Nanobody design against a GntR family transcriptional regulator

The target is a GntR family transcriptional regulator from Lactobacillaceae, possibly a single domain of it.

Target sequence: MTEAKYKKIEAILKQRIIDQTYPLNSLLPKEIELAAEFNTSRPTINHAIHNLVQQGFLEQCKRLGTIVKRNKITQEFTHVIQSYNQEMDDKD

Starting nanobody, numbered sequentially: QVQLVESGGGLVQAEGSLRLSCLVSGDVSPYAPMGWYRQAPGKQREFVARIYGSGNTHYADSVRGRFTISKDNSKKTLYLQMGSLQPEDTAVYYCRLHSYGSYWGQGTQVTVSS

Modelled complex:
């Protein structure tokens, strides 16, 4: 099954938030920079960011940009995810 | 395919300096974050420094003020300038690239003698 490109980018950005590659309360790179990084369009990046905003990981602030607001998955879902990702998520 | 090759490690006396290099091969965006990690024997790999596509940097508290991360996009090379080295800095140092996946180099040994 082919996953939509924004879904893959969403997952990558989410992982970077969780592993503190983008620290809590820091600014995410600008959408144009992310578009260049992933070799994709700004609407595709915007879609991924919007999903992360709706999930509570990011907040878009007009004057400041996009801020990391949360870097943890809710407790009711974390035990299964942690068992699959723990070895990859131990560090920053 | 992406490959990272570290170099510049070696034996140095305490208070000495070393410069590590990480050569990136493959088609990689200059905007992808890159960093250095280290692993001492019997310990978990730990974060040392990171540089973002913007040029902003972040350092572990233990190396802040002593180490400087930088990169040269034209040479596809990430650097770690290490000063005021202490025996506790002895480790294998790994280069990391954040692309679609997370890529690691094979590591370079840094040994600081007292």
């Amino acid at each position: 099954m082919t996953e939509a490109k924004y879904k893959k980018i969403e997952a990558i950005l989410k992982q970077r938030i969780i592993d503190q590659t983008y620290p809590l309360n820091s600014l995410l790179p600008k959408e144009i920079e992310l578009a260049a990084e992933f070799n994709t369009s700004r609407p595709t990046i915007n879609h991924a960011i919007h999903n992360l905003v709706q999930q509570g990981f990011l907040e878009q602030c007009k004057r400041l940009g996009t801020i990391v607001k949360r870097n943890k998955i809710t407790q009711e879902f974390t035990h299964v995810i942690q068992s699959y990702n723990q070895e990859m998520d131990d560090k920053d | 395919q992406v490959q990272l090759v570290e170099s510049g490690g070696g034996l140095v006396q305490a208070e000495g300096s070393l410069r590590l290099s990480c050569l990136v091969s493959g088609d990689v965006s200059p905007y992808a974050p890159m960093g250095w990690y280290r692993q001492a024997p019997g310990k978990q790999r730990e974060f040392v420094a990171r540089i973002y596509g913007s040029g902003n940097t972040h350092y572990a508290d233990s190396v802040r003020g002593r180490f400087t991360i930088s990169k040269d996009n034209s040479k596809k090379t990430l650097y770690l300038q290490m000063g005021s080295l202490q025996p506790e800095d002895t480790a294998v140092y790994y280069c990391r690239l954040h692309s679609y996946g997370s890529y690691w180099g094979q590591g370079t040994q840094v040994t600081v003698s007292s």

All structures and binding effects here come from computational prediction, not from measurement.

Trial 1 makes H58->N + Y100->D, and predicted binding is stronger. In CDR3, Y100 lies against target K8, I12 and F38 and hydrogen-bonds to the F38 backbone, whereas the smaller aspartate only grazes I12. In CDR2, H58 has no stable contact, and the asparagine brushes target P23 and D92. These contacts do not explain the gain, and neither mutation can be credited alone. The pair becomes the incumbent.

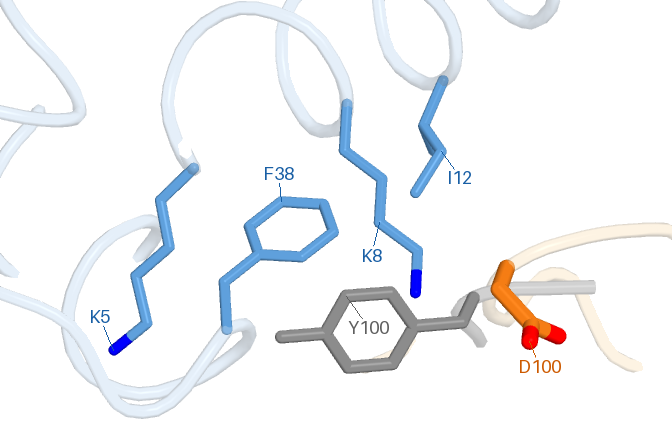
Y100->D near target K5, K8, I12 and F38, with the old side chain gray, the new one orange and target residues blue. In every panel, a dashed line is a polar contact in that particular model; the text follows the consensus of the predictions, so the two can differ.

Trial 2, S29->Y + D100->F, is predicted to weaken binding greatly. The incumbent's S29, in CDR1, rests against target E37 and hydrogen-bonds to its backbone, while D100 sits at the edge of the interface. With aromatic rings at both positions, the nanobody has no reliable placement, so there are no new contacts to interpret.

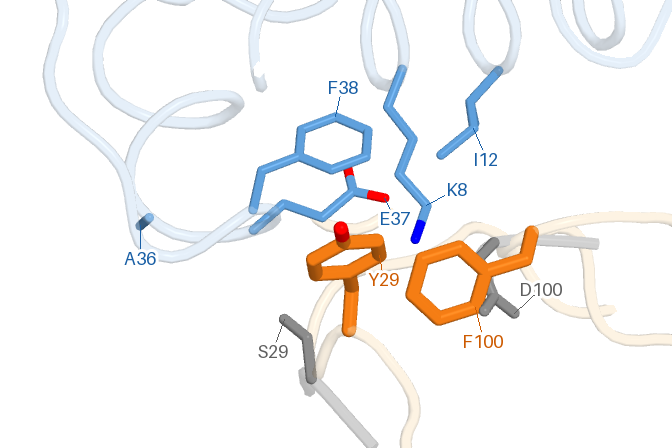
S29->Y + D100->F with target K8, I12, E37 and F38.

Trial 3 tries D100->A + G101->Y, and the predicted effect is negative. Alanine grazes target I12 much as aspartate does. G101 has no lasting contact, and its replacement just reaches target N85 as the nanobody shifts. Losing either the charge or the glycine's flexibility could disturb CDR3, with little new contact in return.

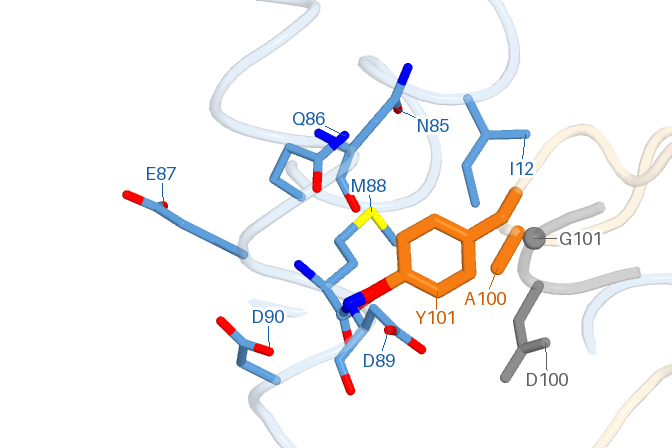
D100->A + G101->Y with target I12 and N85 through D90.

In trial 4, Y52->F + S54->V leaves predicted binding much weaker. Y52, in CDR2, hydrogen-bonds to the backbone of target T21 and leans on Y22, and S54 lightly contacts target E33. The variant's position on the target is uncertain. Phenylalanine keeps the ring but lacks the hydroxyl, so losing that hydrogen bond is a plausible cause, though the valine may contribute.

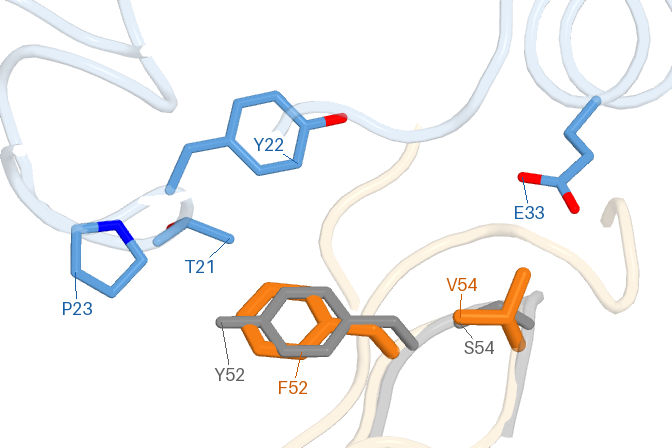
Y52->F + S54->V with target T21, Y22, P23 and E33.

Trial 5 combines S29->Y + N58->I and is predicted to weaken binding. The tyrosine lies against target E37 and F38 but gives up the serine's hydrogen bond to the E37 backbone. I58 loses the asparagine's faint contacts with target P23 and D92, and the pose moves. The added aromatic contact apparently does not make up for these changes.

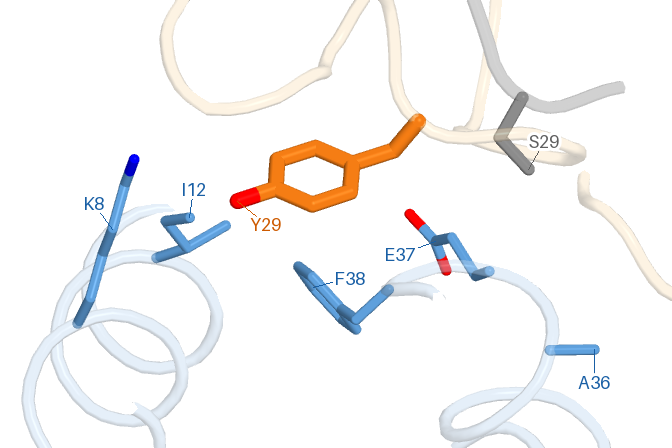
S29->Y with target K8, I12, A36, E37 and F38.

With H98->W + D100->I in trial 6, the predicted effect is strongly negative. H98, in CDR3, makes a backbone hydrogen bond with target R16, and both touches and hydrogen-bonds to T21. D100 only skims target I12. No dependable binding arrangement emerges for the variant. Tryptophan may be too large for the histidine's place, but its effect cannot be separated from the isoleucine's.

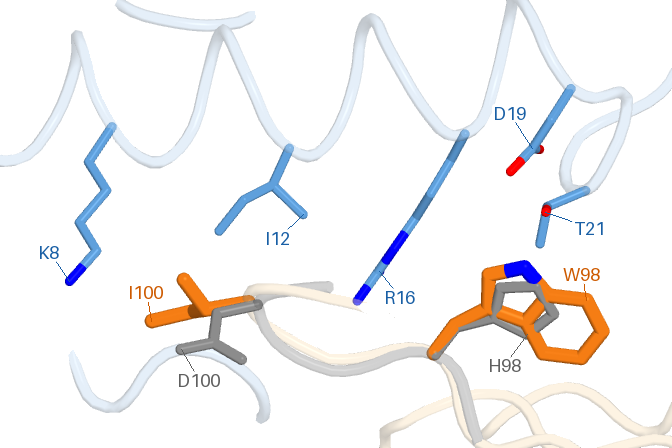
H98->W + D100->I laid onto the earlier pose, with target I12, R16, D19 and T21.

Trial 7 introduces S29->G + Y52->K, and predicted binding is far weaker. Both residues being replaced hydrogen-bond to the target's backbone, S29 at E37 and Y52 at T21, and the variant cannot be placed with confidence. Glycine has no hydroxyl to offer, and a flexible, charged lysine is probably a poor substitute for a ring against target Y22.

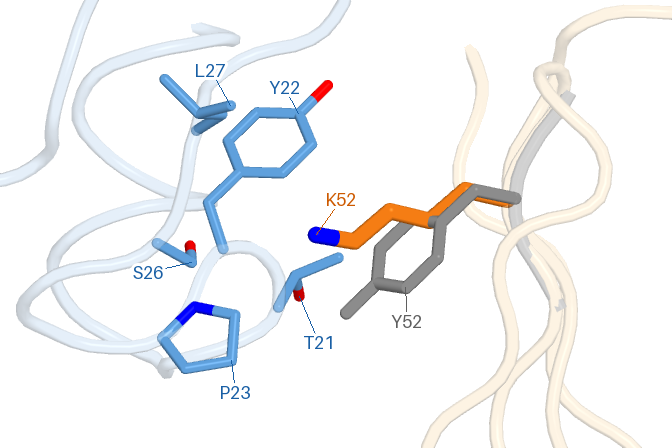
Y52->K laid onto the earlier pose, with target T21, Y22 and P23.

Trial 8, Y31->W + Y52->Q, is predicted to weaken binding sharply. Y31, in CDR1, covers target A36 and E37, where tryptophan would need more room. Glutamine can hydrogen-bond, but it may lack the reach and flat surface with which Y52 engages target T21 and Y22. The model leaves the pose unresolved, and either mutation could be responsible.

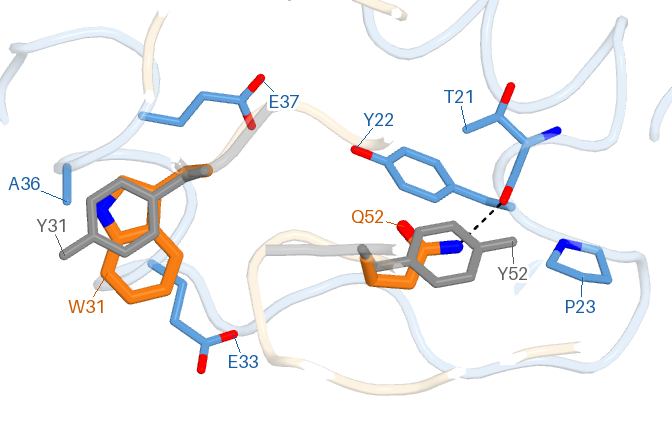
Y31->W + Y52->Q with target T21, Y22, A36 and E37.

For P33->L + Y52->E in trial 9, the predicted effect is again large and negative, and no trustworthy pose is found. P33, in CDR1, nestles against target R16 and T21, and its rigid ring may help shape the loop. Glutamate at 52 removes the aromatic contact with target Y22 and cannot normally donate a hydrogen bond. The repeated losses suggest that Y52 matters, although it is never mutated alone.

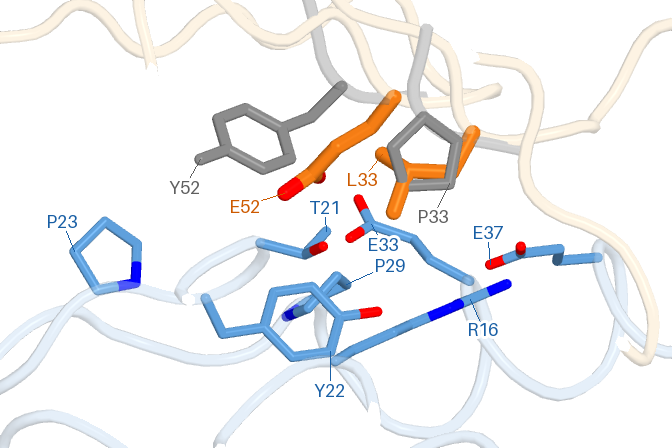
P33->L + Y52->E with target R16, T21, Y22 and P23.

Trial 10 makes D100->F alone, and predicted binding is weaker. The aspartate's marginal contact with target I12 gives way to an ill-defined pose. Although I12 and F38 offer hydrophobic surface, this position seems to suit a small, charged residue better than a ring. The loss is milder than in trial 2, suggesting that S29->Y adds to the damage there.

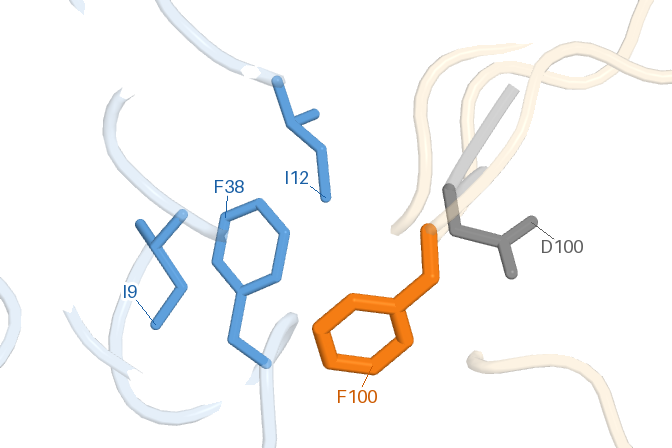
D100->F with target I9, I12 and F38.

In trial 11, the single mutation R50->I is predicted to weaken binding. R50, in CDR2, lies along target T21 and forms a salt bridge with target D92. Isoleucine keeps the T21 contact but loses the salt bridge, and the nanobody repositions. Arginine's long reach and polar tip therefore appear to add something that hydrophobic contact alone does not.

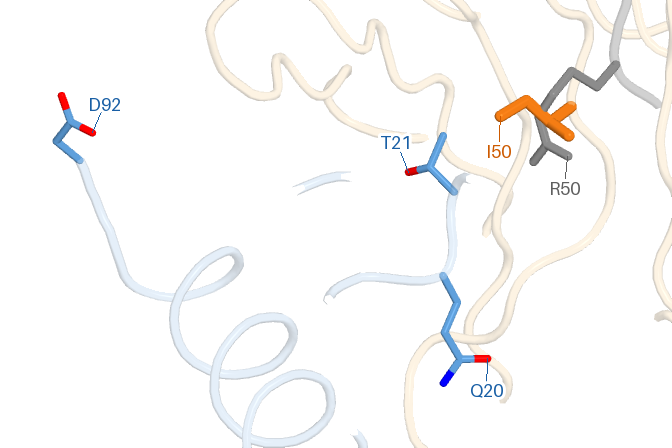
R50->I with target Q20, T21 and D92.

Trial 12 makes S29->R + S99->V, with a strongly negative predicted effect. In the incumbent, S29 hydrogen-bonds to the backbone of target E37, and S99, in CDR3, makes a backbone hydrogen bond with target R16. The variant has no convincing placement. Arginine might seem a match for E37, but it may not fit where serine does, and a branched valine could alter the CDR3 backbone.

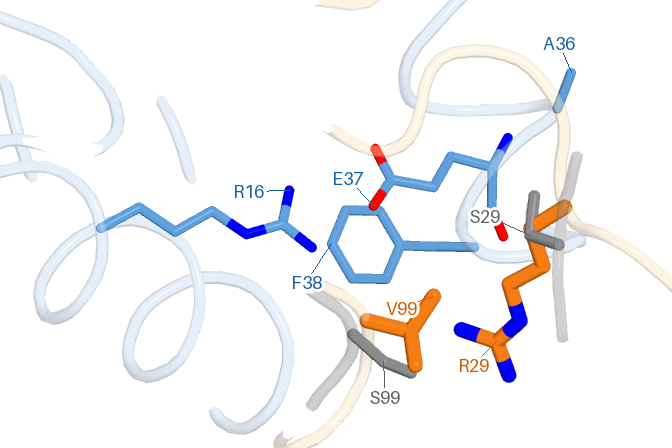
S29->R + S99->V with target R16, A36, E37 and F38.

Trial 13 makes Y31->R, and predicted binding is stronger. The arginine contacts target A36 and E37, as the tyrosine does, in a shifted pose. A positive charge plausibly suits this acidic helix, which carries both E33 and E37. No salt bridge appears, however, so that explanation is an inference. The incumbent now carries R31.

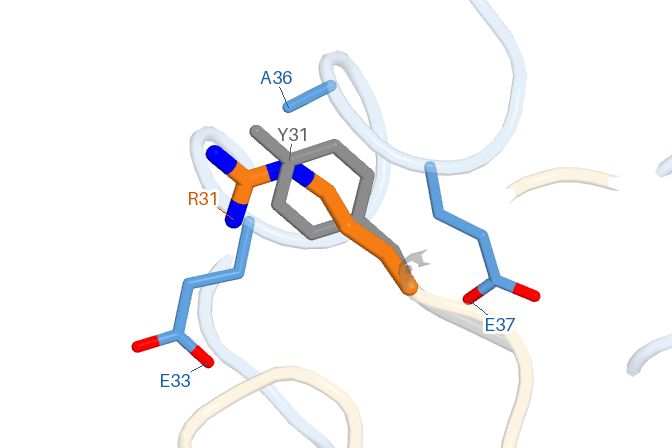
Y31->R with target E33, A36 and E37, the old binder laid onto the new pose.

Trial 14, R96->K + S102->T in CDR3, is predicted to strengthen binding. Lysine preserves the salt bridge with target D19, and T102 lightly touches D19, where the serine has no steady partner. The nanobody's H98 also trades its contact and hydrogen bond with target T21 for contact with Q15 and R16 and a further hydrogen bond to R16. This reseating of the loop may explain the gain, though the two mutations are not separated. Both join the incumbent.

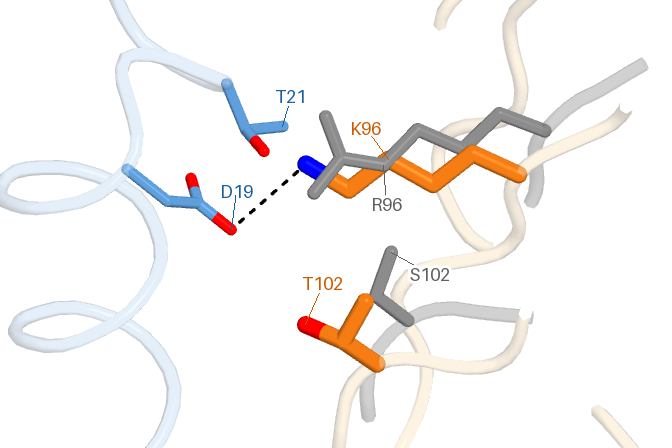
R96->K + S102->T with target D19 and T21.

With S54->I + T102->I in trial 15, predicted binding is weaker. Both isoleucines make fuller contact than the residues they replace, I54 with target E33 and I102 with target Q15 and D19. The nanobody's P33, R50 and Y52 also gain contact with target Y22, P23 and P29, respectively. However, Y52 loses its hydrogen bond to the T21 backbone. That loss, or placing hydrophobic groups against acidic residues, may outweigh the extra contact.

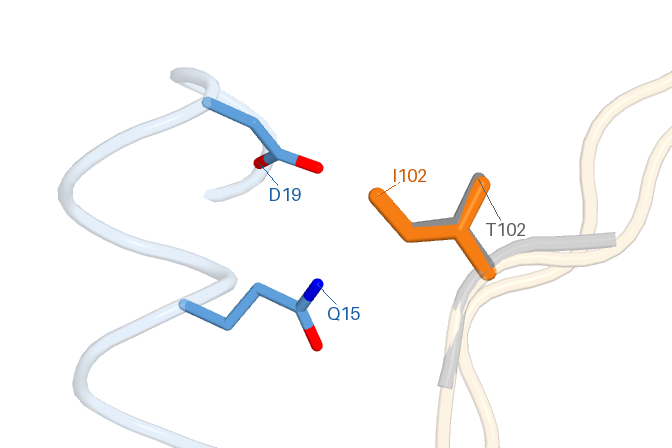
T102->I with target Q15 and D19.

Trial 16 makes P33->E + R50->G, and the predicted effect is severely negative. P33 sits against target R16 and T21, while R50 touches T21 and, in this incumbent, hydrogen-bonds to the backbone of target Q20. The variant's pose is unreliable. Glutamate could in principle pair with R16, but removing both the proline ring and the arginine side chain probably dismantles the surface around T21.

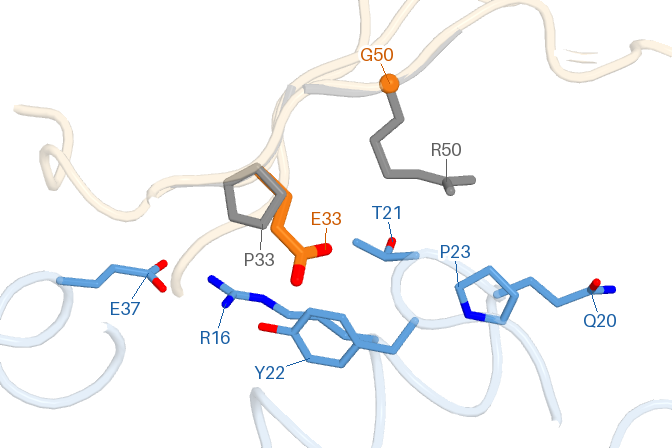
P33->E + R50->G laid onto the earlier pose, with target R16, Q20, T21 and Y22.

The best design overall is the incumbent from trial 14, carrying Y31->R + H58->N + R96->K + Y100->D + S102->T. Its predicted binding is far stronger than the starting nanobody's, and the modelled interface is moderately confident.

Final sequence: QVQLVESGGGLVQAEGSLRLSCLVSGDVSPRAPMGWYRQAPGKQREFVARIYGSGNTNYADSVRGRFTISKDNSKKTLYLQMGSLQPEDTAVYYCKLHSDGTYWGQGTQVTVSS

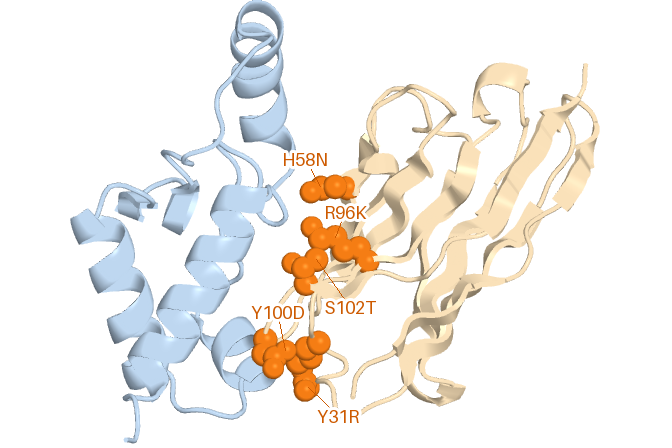
The final complex, with the target pale blue, the binder pale orange and side chains that differ from the start as orange spheres.

The predictions favor a binder that grips the target from Q15 through Y22 and also reaches A36 and E37. Around target T21, they favor a tyrosine at 52 for its ring and hydrogen bond, a compact proline at 33, and an arginine at 50 that can reach polar partners. In CDR3, they favor a positive residue at 96 to pair with target D19, with H98 and S99 hydrogen-bonding to target R16. At target A36 and E37, they favor a small hydroxyl-bearing residue at 29 and arginine at 31. Of these preferences, only those at 31 and 50 rest on single mutations.

The predictions disfavor phenylalanine in place of aspartate at 100 and isoleucine in place of arginine at 50. Every variant that replaces S29, P33 or Y52 also has weaker predicted binding, though always alongside a second mutation. More broadly, they argue against adding hydrophobic bulk at the edge of this site, especially at the cost of hydrogen bonds to the target's backbone.